# Fitting a nanobody to the aromatic and charged surface of ENPP4

This site on human ENPP4 (UniProt Q9Y6X5) posed a problem of mixed chemistry. Aromatic side chains lay close to acidic loops, while neighbouring helices carried both positive and negative charges. A nanobody had to cover nonpolar surface without stripping water from charged groups and leaving them unpaired.

Target sequence: LPPKLLLVSFDGFRADYLKNYEFPHLQNFIKEGVLVEHVKNVFITKTFPNHYSIVTGLYEESHGIVANSMYDAVTKKHFSDSNDKDPFWWNEAVPIWVTNQLQENRSSAAAMWPGTDVPIHDTISSYFMNYNSSVSFEERLNNITMWLNNSNPPVTFATLYWEEPDASGHKYGPEDKENMSRVLKKIDDLIGDLVQRLKMLGLWENLNVIITSDHGMTQCSQDRLINLDSCIDHSYYTLIDLSPVAAILPKINRTEVYNKLKNCSPHMNVYLKEDIPNRFYYQHNDRIQPIILVADEGWTIVLNESSQKLGDHGYDNSLPSMHPFLAAHGPAFHKGYKHSTINIVDIYPMMCHILGLKPHPNNGTFGHTKCLLVDQWCI

Starting nanobody: EVQLVESGGGLVQPGGSLRLSCAASGFTFDDYAMSWVRQAPGKGLEWVADIYQDGSEKYYVDSVKGRFTISRDNAKKSLYLQMNSLRAEDTAVYYCAKESYDILTGYSFDYRGQGTLVTVSS

Folding the sequences together gives this model.
Amino acid sequence: LPPKLLLVSFDGFRADYLKNYEFPHLQNFIKEGVLVEHVKNVFITKTFPNHYSIVTGLYEESHGIVANSMYDAVTKKHFSDSNDKDPFWWNEAVPIWVTNQLQENRSSAAAMWPGTDVPIHDTISSYFMNYNSSVSFEERLNNITMWLNNSNPPVTFATLYWEEPDASGHKYGPEDKENMSRVLKKIDDLIGDLVQRLKMLGLWENLNVIITSDHGMTQCSQDRLINLDSCIDHSYYTLIDLSPVAAILPKINRTEVYNKLKNCSPHMNVYLKEDIPNRFYYQHNDRIQPIILVADEGWTIVLNESSQKLGDHGYDNSLPSMHPFLAAHGPAFHKGYKHSTINIVDIYPMMCHILGLKPHPNNGTFGHTKCLLVDQWCI
Amino acid sequence: EVQLVESGGGLVQPGGSLRLSCAASGFTFDDYAMSWVRQAPGKGLEWVADIYQDGSEKYYVDSVKGRFTISRDNAKKSLYLQMNSLRAEDTAVYYCAKESYDILTGYSFDYRGQGTLVTVSS
């Protein structure tokens, strides 16, 4: 029988929520499987870049999804609500579900994972849901389990995406213990439902399950705003993305725009594209704009307006608050093993190994995750 | 077209009570979580409370817990905020908001009305 893998993401699940809140169902999942306490994600620490990095093993500059809002100067295209399904944006990499379903007698299924409702390299997930945030977790789970159980050729790789705790983290902020506790309890209940459904359908014993996330969340405040309108007139640039990493396309001389911005706030770093720190691996793609502004943690870049958010993400990927976790259970994984840290790009070659797929060239290191796997020696 | 019409604000002394109402039209009210947000003079918007689509879950900012109660009547397409034990710092324009979440931009308030002014003054 071919090995099977379900990859689950709970958006915005900060790694230290595991220490600071109670998760009886997730803790039981971990106790019978493995935990990676911190996953170092890619910069910028936003949803689409990190979800694509998980499934391609590539840094953003290599896979081309460099932010949640992008502009391509050659084609004049904007990546937005109305244009995020254009394969043009996604075709700089090959995600694992494409590689999987091109194998003989295999298919892939997806419940809302970013990119799975797009034909990438003329290939769309064999079974998928068009993205719609109104669809309940229960319905997503019903579809995924039906496809895992009843498809021909069999579904060997499936993905499931859920919007929480990201949505609530933005609304309340991660420091609101009472509201976040209620939200996180609901998520733990959903994990319990997931495990129980897999057991009831006879899938649990032979299915590998990874539960992870794309990024964390940090607290914001109306006292920590950086007002761009105080520093530069709108007419001098096109704003491609705003906060916490602003993407600035100059309309006038780039040096002049840079000089107007460089002293705007002590709580913001201003980079010419060629000066972006090498550790971000965020320079070598035409979709990265000539100037980026990187706010300090907890600071919000605004135009002449207040912020609606009490929590945000997108900051420097060295910040522990931006890191998610990874937990896994199944025949490929050890029982009761904890590991401290991996890079988010390492998940891809591990998944390829579990599925018996040849990985495309990528930035991940299989050695970083081999201690999680029963068929590998950790040393 | 989405419309939200707030009412019930006014002048009240500290310790008093007010009940705010919001009439909604132009969308399927039962499908969306709803919020009250407020804006004090010279300050930014502050989220106050929200309520799930079916009324089963309610959340409050710490400063109003125990004093304010959010509720909704889906048959009437209406949202309410009962405000008790009012304080000077509750002075603000209060807005009813339809919530949305976009996977690209995250949480936002899709729409809000003109608001209703609450002034708490001795």
């Amino acid at each position: 029988l071919p090995p099977k893998l379900l990859l689950v993401s709970f958006d915005g699940f900060r790694a230290d929520y595991l220490k600071n809140y109670e998760f009886p169902h997730l803790q039981n999942f971990i106790k019978e499987g493995v935990l990676v306490e911190h996953v170092k994600n890619v910069f910028i620490t936003k949803t689409f870049p990190n979800h694509y990095s998980i499934v391609t093993g590539l840094y953003e500059e290599s896979h081309g999804i460099v932010a949640n809002s992008m502009y391509d100067a050659v084609t004049k295209k904007h990546f937005s609500d109305s244009n995020d399904k254009d394969p043009f944006w996604w075709n700089e990499a090959v995600p694992i579900w494409v590689t999987n379903q091109l194998q003989e007698n295999r298919s892939s299924a997806a419940a809302m994972w970013p990119g799975t409702d797009v034909p990438i390299h003329d290939t769309i997930s064999s079974y998928f849901m068009n993205y719609n945030s109104s669809v309940s977790f229960e319905e997503r789970l019903n579809n995924i389990t039906m496809w895992l159980n009843n498809s021909n050729p069999p579904v060997t790789f499936a993905t499931l995406y859920w919007e929480e705790p990201d949505a609530s983290g933005h609304k309340y902020g991660p420091e609101d213990k009472e509201n976040m506790s209620r939200v996180l309890k609901k998520i733990d209940d959903l994990i319990g439902d997931l495990v129980q459904r897999l057991k009831m359908l006879g899938l649990w014993e032979n299915l590998n399950v990874i539960i992870t996330s794309d990024h964390g969340m940090t607290q914001c405040s109306q006292d920590r705003l950086i007002n761009l309108d105080s520093c530069i007139d709108h007419s001098y640039y096109t704003l491609i993305d705003l906060s916490p990493v602003a993407a600035i396309l100059p309309k006038i001389n780039r040096t002049e725009v840079y000089n107007k911005l460089k002293n705007c706030s002590p709580h913001m770093n201003v980079y010419l594209k060629e000066d972006i720190p090498n550790r971000f691996y965020y320079q070598h793609n035409d979709r990265i704009q000539p100037i980026i502004l990187v706010a300090d943690e907890g600071w919000t870049i605004v135009l002449n307006e207040s912020s609606q958010k009490l929590g945000d993400h997108g900051y420097d990927n060295s910040l522990p608050s931006m890191h998610p976790f990874l937990a896994a259970h199944g025949p490929a994984f050890h029982k009761g093993y904890k590991h401290s840290t991996i890079n988010i790009v390492d998940i891809y070659p591990m998944m390829c190994h579990i599925l018996g797929l040849k990985p495309h060239p990528n930035n991940g290191t299989f050695g970083h995750t081999k201690c999680l796997l029963v068929d590998q020696w950790c040393i | 077209e989405v419309q939200l019409v707030e009412s019930g604000g006014g002048l009240v002394q500290p310790g008093g009570s007010l009940r705010l109402s919001c009439a909604a039209s132009g969308f399927t009210f039962d499908d969306y979580a709803m919020s009250w947000v407020r804006q004090a003079p010279g300050k930014g918007l502050e989220w106050v409370a929200d309520i799930y689509q079916d009324g089963s879950e309610k959340y409050y900012v710490d400063s109003v817990k125990g004093r304010f109660t959010i509720s909704r009547d889906n048959a009437k397409k209406s949202l309410y905020l009962q405000m008790n034990s009012l304080r000077a710092e509750d002075t603000a324009v209060y807005y009813c908001a339809k919530e949305s979440y976009d996977i690209l931009t995250g949480y936002s308030f899709d729409y809000r009305g003109q608001g209703t002014l609450v002034t708490v003054s001795s």

All structures were computed, and each outcome reflects how a prediction model scored the interface rather than a measurement. Each variant was compared with the parent sequence, meaning the best design up to that point. Numbering runs sequentially along each chain, without an antibody scheme.

## 1. S108E

The CDR3 mutation S108E scored about level with the parent sequence and was not kept. Serine had only grazed target Q308, and glutamate found no lasting partner, so the new charge apparently had little to offer.

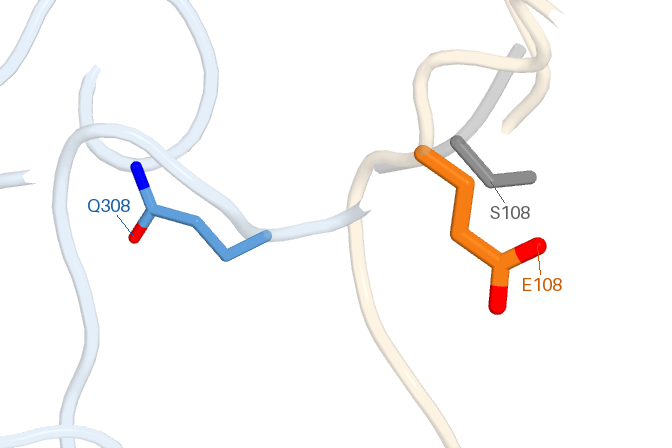
S108E near target Q308, with the old side chain in gray, the new one in orange and target residues in blue. The close-ups each come from a single predicted structure, whose polar contacts are dashed; the text follows the consensus of the predictions, so the two can differ.

## 2. L104R, Y107F

Together, L104R and Y107F in CDR3 scored above the parent sequence, and both were kept. Arginine gave up leucine's packing against target F79, D81 and D84, but formed a salt bridge with D81 and preserved the backbone hydrogen bond to N68. Phenylalanine stayed against target K171 while losing H170. Charge pairing was a plausible source of the gain, though neither mutation was tested alone.

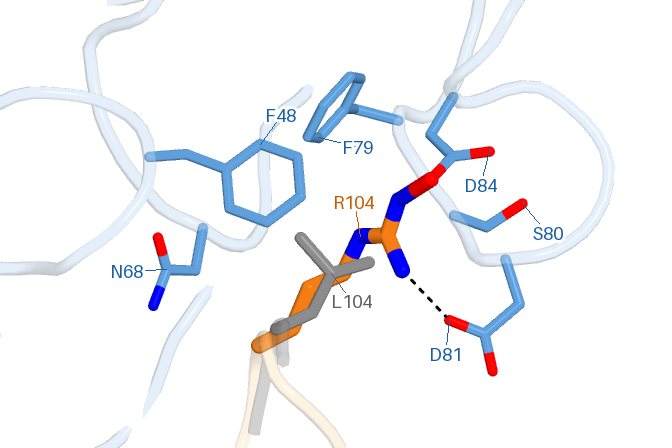
L104R among target F48, N68, F79, S80, D81 and D84.

## 3. Y32S, R104L, F107W

Combining Y32S, R104L and F107W gave a score slightly above the parent sequence, and this variant replaced it. Leucine recovered its earlier packing at the cost of the salt bridge. Tryptophan reached beyond target K171 to A167, H170, Q308 and K309, which may have compensated. Binder position 32, in CDR1, made no consistent contact with either side chain.

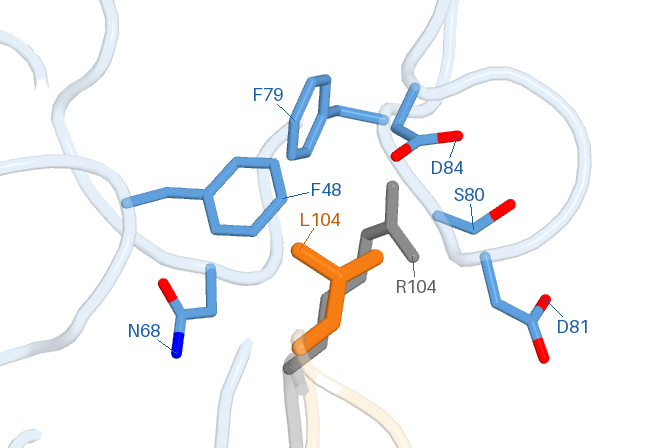
R104L with target F48, N68, F79, S80, D81 and D84.

## 4. Y59I, E99Q, W107T

The variant carrying Y59I, E99Q and W107T scored far below the parent sequence and was discarded. No reliable complex was predicted, so the new contacts were unknown. Previously, Y59 in the binder's CDR2 had rested on target Y172, N179, R182 and V183, while binder E99 and W107 had both engaged target K171. Removing aromatic surface and a salt bridge at once probably cost too much.

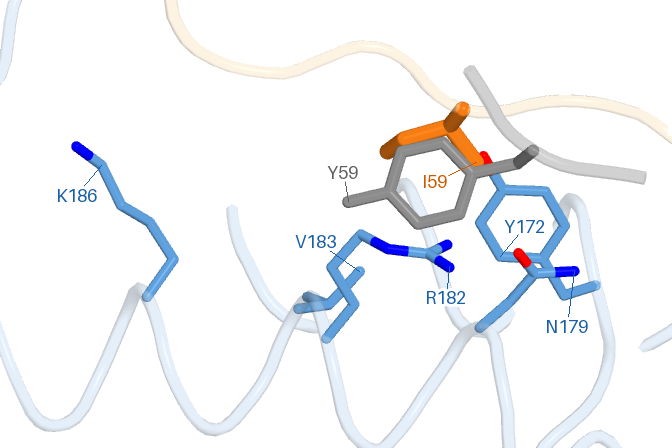
Y59I beside target Y172, N179, R182, V183 and K186.

## 5. S32Y, W107Y, S108R

With S32Y, W107Y and S108R, the score fell far below that of the parent sequence, which stayed in place. Arginine gained a salt bridge to target D81, but the binder's Y107 lacked tryptophan's reach to target Q308 and K309, and position 32 remained uninvolved. In CDR2, binder E57 and K58 lost their polar links to target R182. The new pairing may have come with an unfavourable shift across the interface.

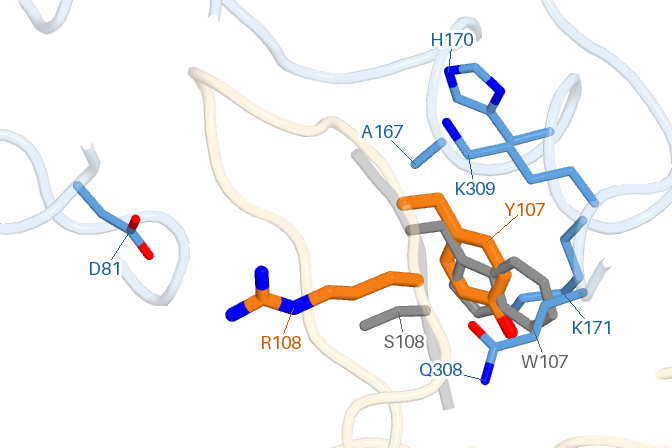
W107Y and S108R with target D81, A167, H170, K171, Q308 and K309.

## 6. S32Y, D102N, I103W, W107Y

S32Y, D102N, I103W and W107Y jointly scored above the parent sequence and were carried forward. At CDR3 position 103, isoleucine had touched target F48, Y131 and Y161. Tryptophan kept these and added M112, W113 and P114, as if filling a roomy hydrophobic pocket. D102N removed a negative charge beside target D81. These changes apparently outweighed the smaller footprint of binder Y107, now against target K171 alone. Position 32 still made no stable contact.

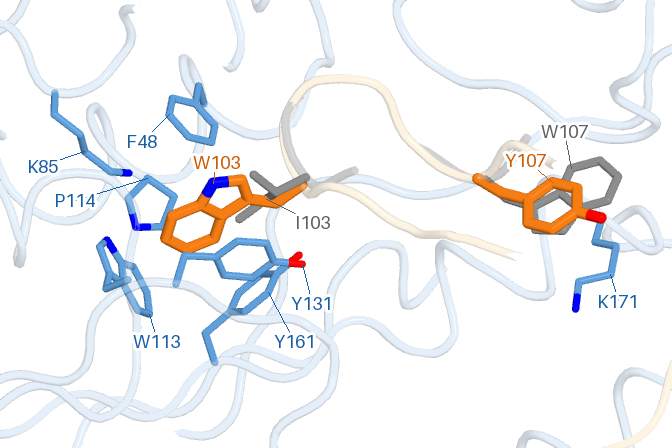
I103W and W107Y with target F48, W113, P114, Y131, Y161 and K171.

## 7. Y59F, Y101N, W103L, Y107W

The set Y59F, Y101N, W103L and Y107W scored below the parent sequence and was dropped. Leucine no longer reached target M112 or W113. Asparagine at 101 gained a backbone hydrogen bond to target Y131 but lost tyrosine's contacts with D166 and A167. Since binder F59 retained its packing and W107 broadened its own, the losses at 101 and 103 were the likelier causes.

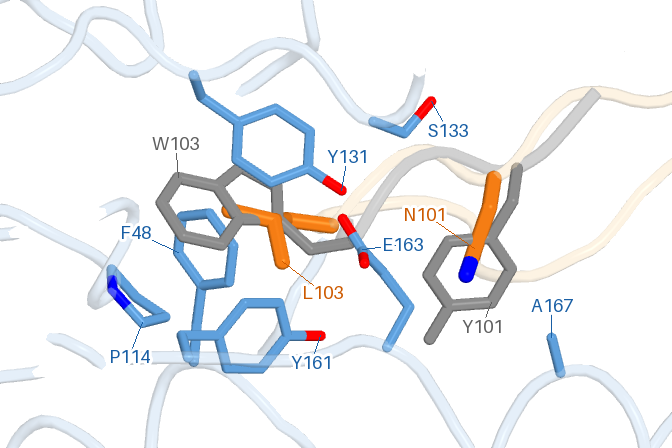
W103L and Y101N with target F48, P114, Y131, S133, Y161, E163 and A167.

## 8. W103I, G106D

Pairing W103I with G106D put the score far below the parent sequence, so neither was kept. Isoleucine lost target M112, W113 and P114. Aspartate, replacing a CDR3 glycine without a partner, formed a salt bridge to target K309 but also sat near the acidic D166 and D312. Both poorer packing and repulsion could have contributed.

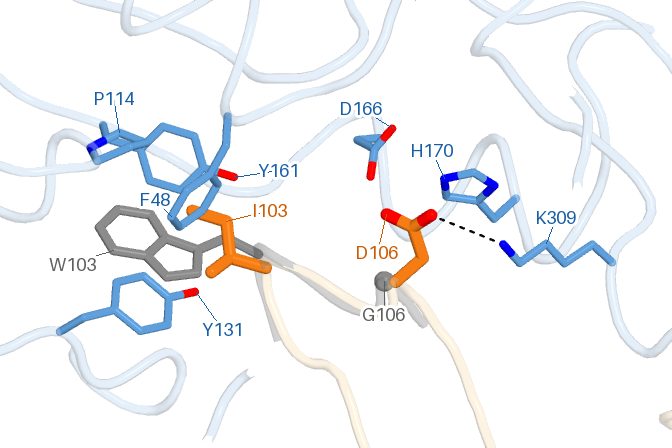
W103I and G106D with target F48, P114, Y131, Y161, D166, H170 and K309.

## 9. W103I

On its own, W103I scored far below the parent sequence and was rejected. The contacts with target M112, W113 and P114 disappeared again, and a new hydrogen bond from binder N102 to target D81 did not compensate. This isolated the value of tryptophan, whose broad ring presumably filled space that isoleucine could not. It also showed that a large drop did not require G106D.

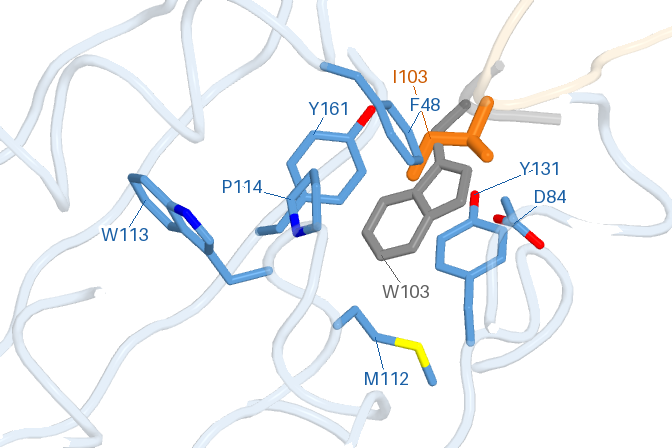
W103I with target F48, M112, W113, P114, Y131 and Y161.

## 10. K58W, E99Q, Y111Q

K58W, E99Q and Y111Q left the score roughly unchanged, and the parent sequence was retained. Glutamine at 99 replaced the salt bridge to target K171 with a hydrogen bond. Binder position 58 lost its backbone hydrogen bond to target R182, and position 111 its faint contact with target Q308. The charge at 99 thus seemed dispensable here, making E99Q alone an unlikely explanation for variant 4.

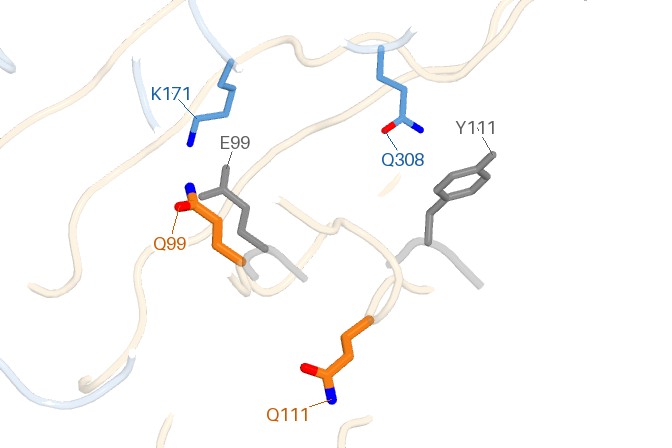
E99Q and Y111Q near target K171 and Q308.

## 11. N102D, W103I, F109W

A variant with N102D, W103I and F109W scored far below the parent sequence and went no further. Isoleucine lost target M112 and W113, aspartate restored the like charge beside target D81, and the larger ring at 109 still packed only against target Q308. Judging from variant 9, W103I could have accounted for the drop by itself.

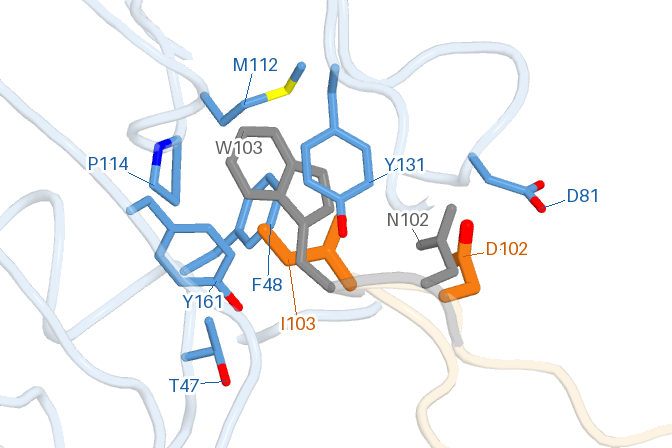
W103I and N102D with target F48, D81, M112, P114, Y131 and Y161.

## 12. Y52W, L104K, Y107F, Y111H

Y52W, L104K, Y107F and Y111H lifted the score above the parent sequence and were all adopted. Lysine formed salt bridges with target D81 and D84 while still packing against F48 and F79, a natural fit for a hydrocarbon chain with a charged tip. In CDR2, tryptophan stayed on target K186 and added a hydrogen bond to Y172. Binder F107 remained against target K171, and H111 had no persistent contact. The result echoed variant 2, although both included Y107F, so the positive charge could not take sole credit.

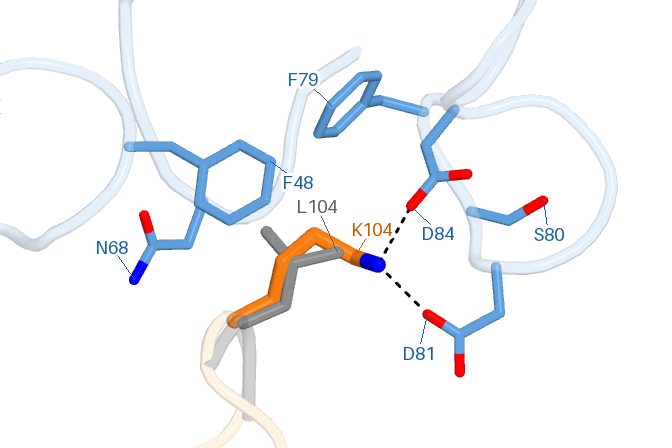
L104K among target F48, N68, F79, S80, D81 and D84.

## 13. E57Q, N102Y, F107Q

Introducing E57Q, N102Y and F107Q gave a score far below the parent sequence, and none was retained. The nanobody could not be placed reliably, leaving only the old contacts to interpret. Binder E57 had formed salt bridges with target R182 and K186, and binder F107 had lain against target K171. Losing either could have mattered, as could adding bulk where asparagine had just brushed target D81 and Y131.

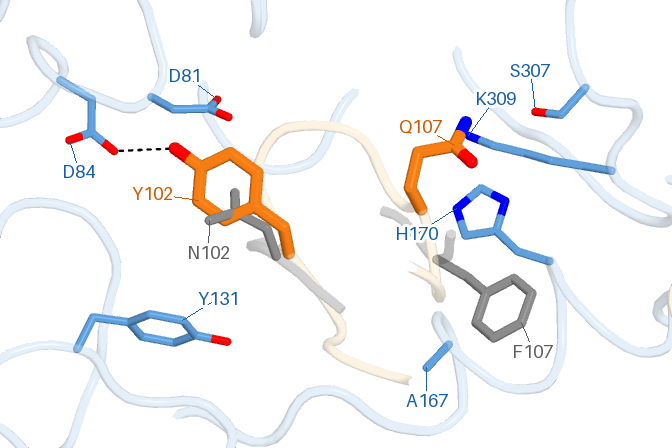
F107Q and N102Y with target D81, D84, Y131, A167, H170, S307 and K309.

## 14. D54S, K98R, K104Q, T105R, F109Y

The combination of D54S, K98R, K104Q, T105R and F109Y scored above the parent sequence and was kept. Glutamine surrendered lysine's salt bridges but hydrogen-bonded to the backbone of target N68 and D81. Arginine at 105 took over the pairing with D81, whereas threonine had only skimmed target K309. Binder Y109 stayed on target Q308, and binder positions 54 and 98 had no regular contacts before or after. Sharing the polar interactions between 104 and 105 may have helped, but no mutation was isolated.

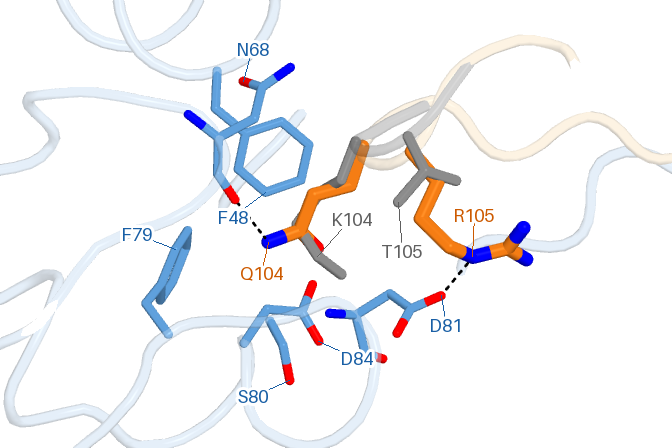
K104Q and T105R with target F48, N68, F79, S80, D81 and D84.

## The resulting design

Variant 14 was the best overall, scoring far above the starting nanobody with a confidently predicted interface. It carried Y52W, D54S, K98R, D102N, I103W, L104Q, T105R, Y107F, F109Y and Y111H.

Final sequence: EVQLVESGGGLVQPGGSLRLSCAASGFTFDDYAMSWVRQAPGKGLEWVADIWQSGSEKYYVDSVKGRFTISRDNAKKSLYLQMNSLRAEDTAVYYCARESYNWQRGFSYDHRGQGTLVTVSS

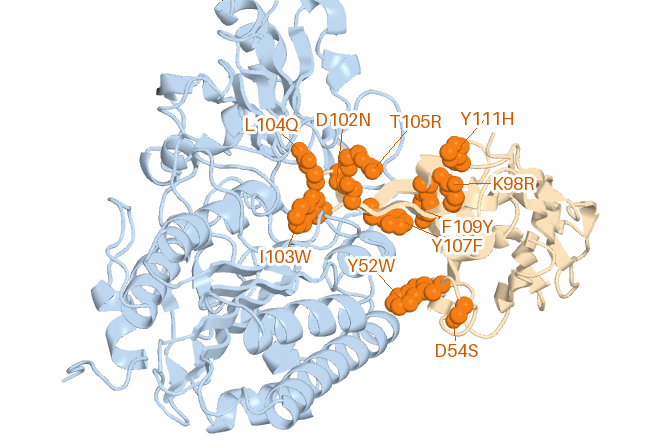
The final complex, with the target in pale blue, the binder in pale orange and side chains that differ from the start as orange spheres.

## What this target wants from a binder

The predictions most clearly favored tryptophan at binder position 103, against target F48, M112, W113, P114, Y131 and Y161. On the weaker evidence of combined mutations, they favored a small neutral residue at 102 and a positive charge at 104 or 105 facing target D81. Position 104 accepted several side chains that packed against target F48 and kept the backbone hydrogen bond to N68.

Along the target's helices, the favored designs had aromatic residues at binder positions 52, 59, 101 and 107. They also paired binder D50 with target K171, and binder E57 with target R182 and K186.

The predictions argued against shrinking 103 to an aliphatic residue and, less directly, against removing the rings at 59 and 107 or placing acids at 102 and 106. A new salt bridge was no guarantee of stronger predicted binding, since variants that gained one at 106 or 108 still scored far below their parent sequences.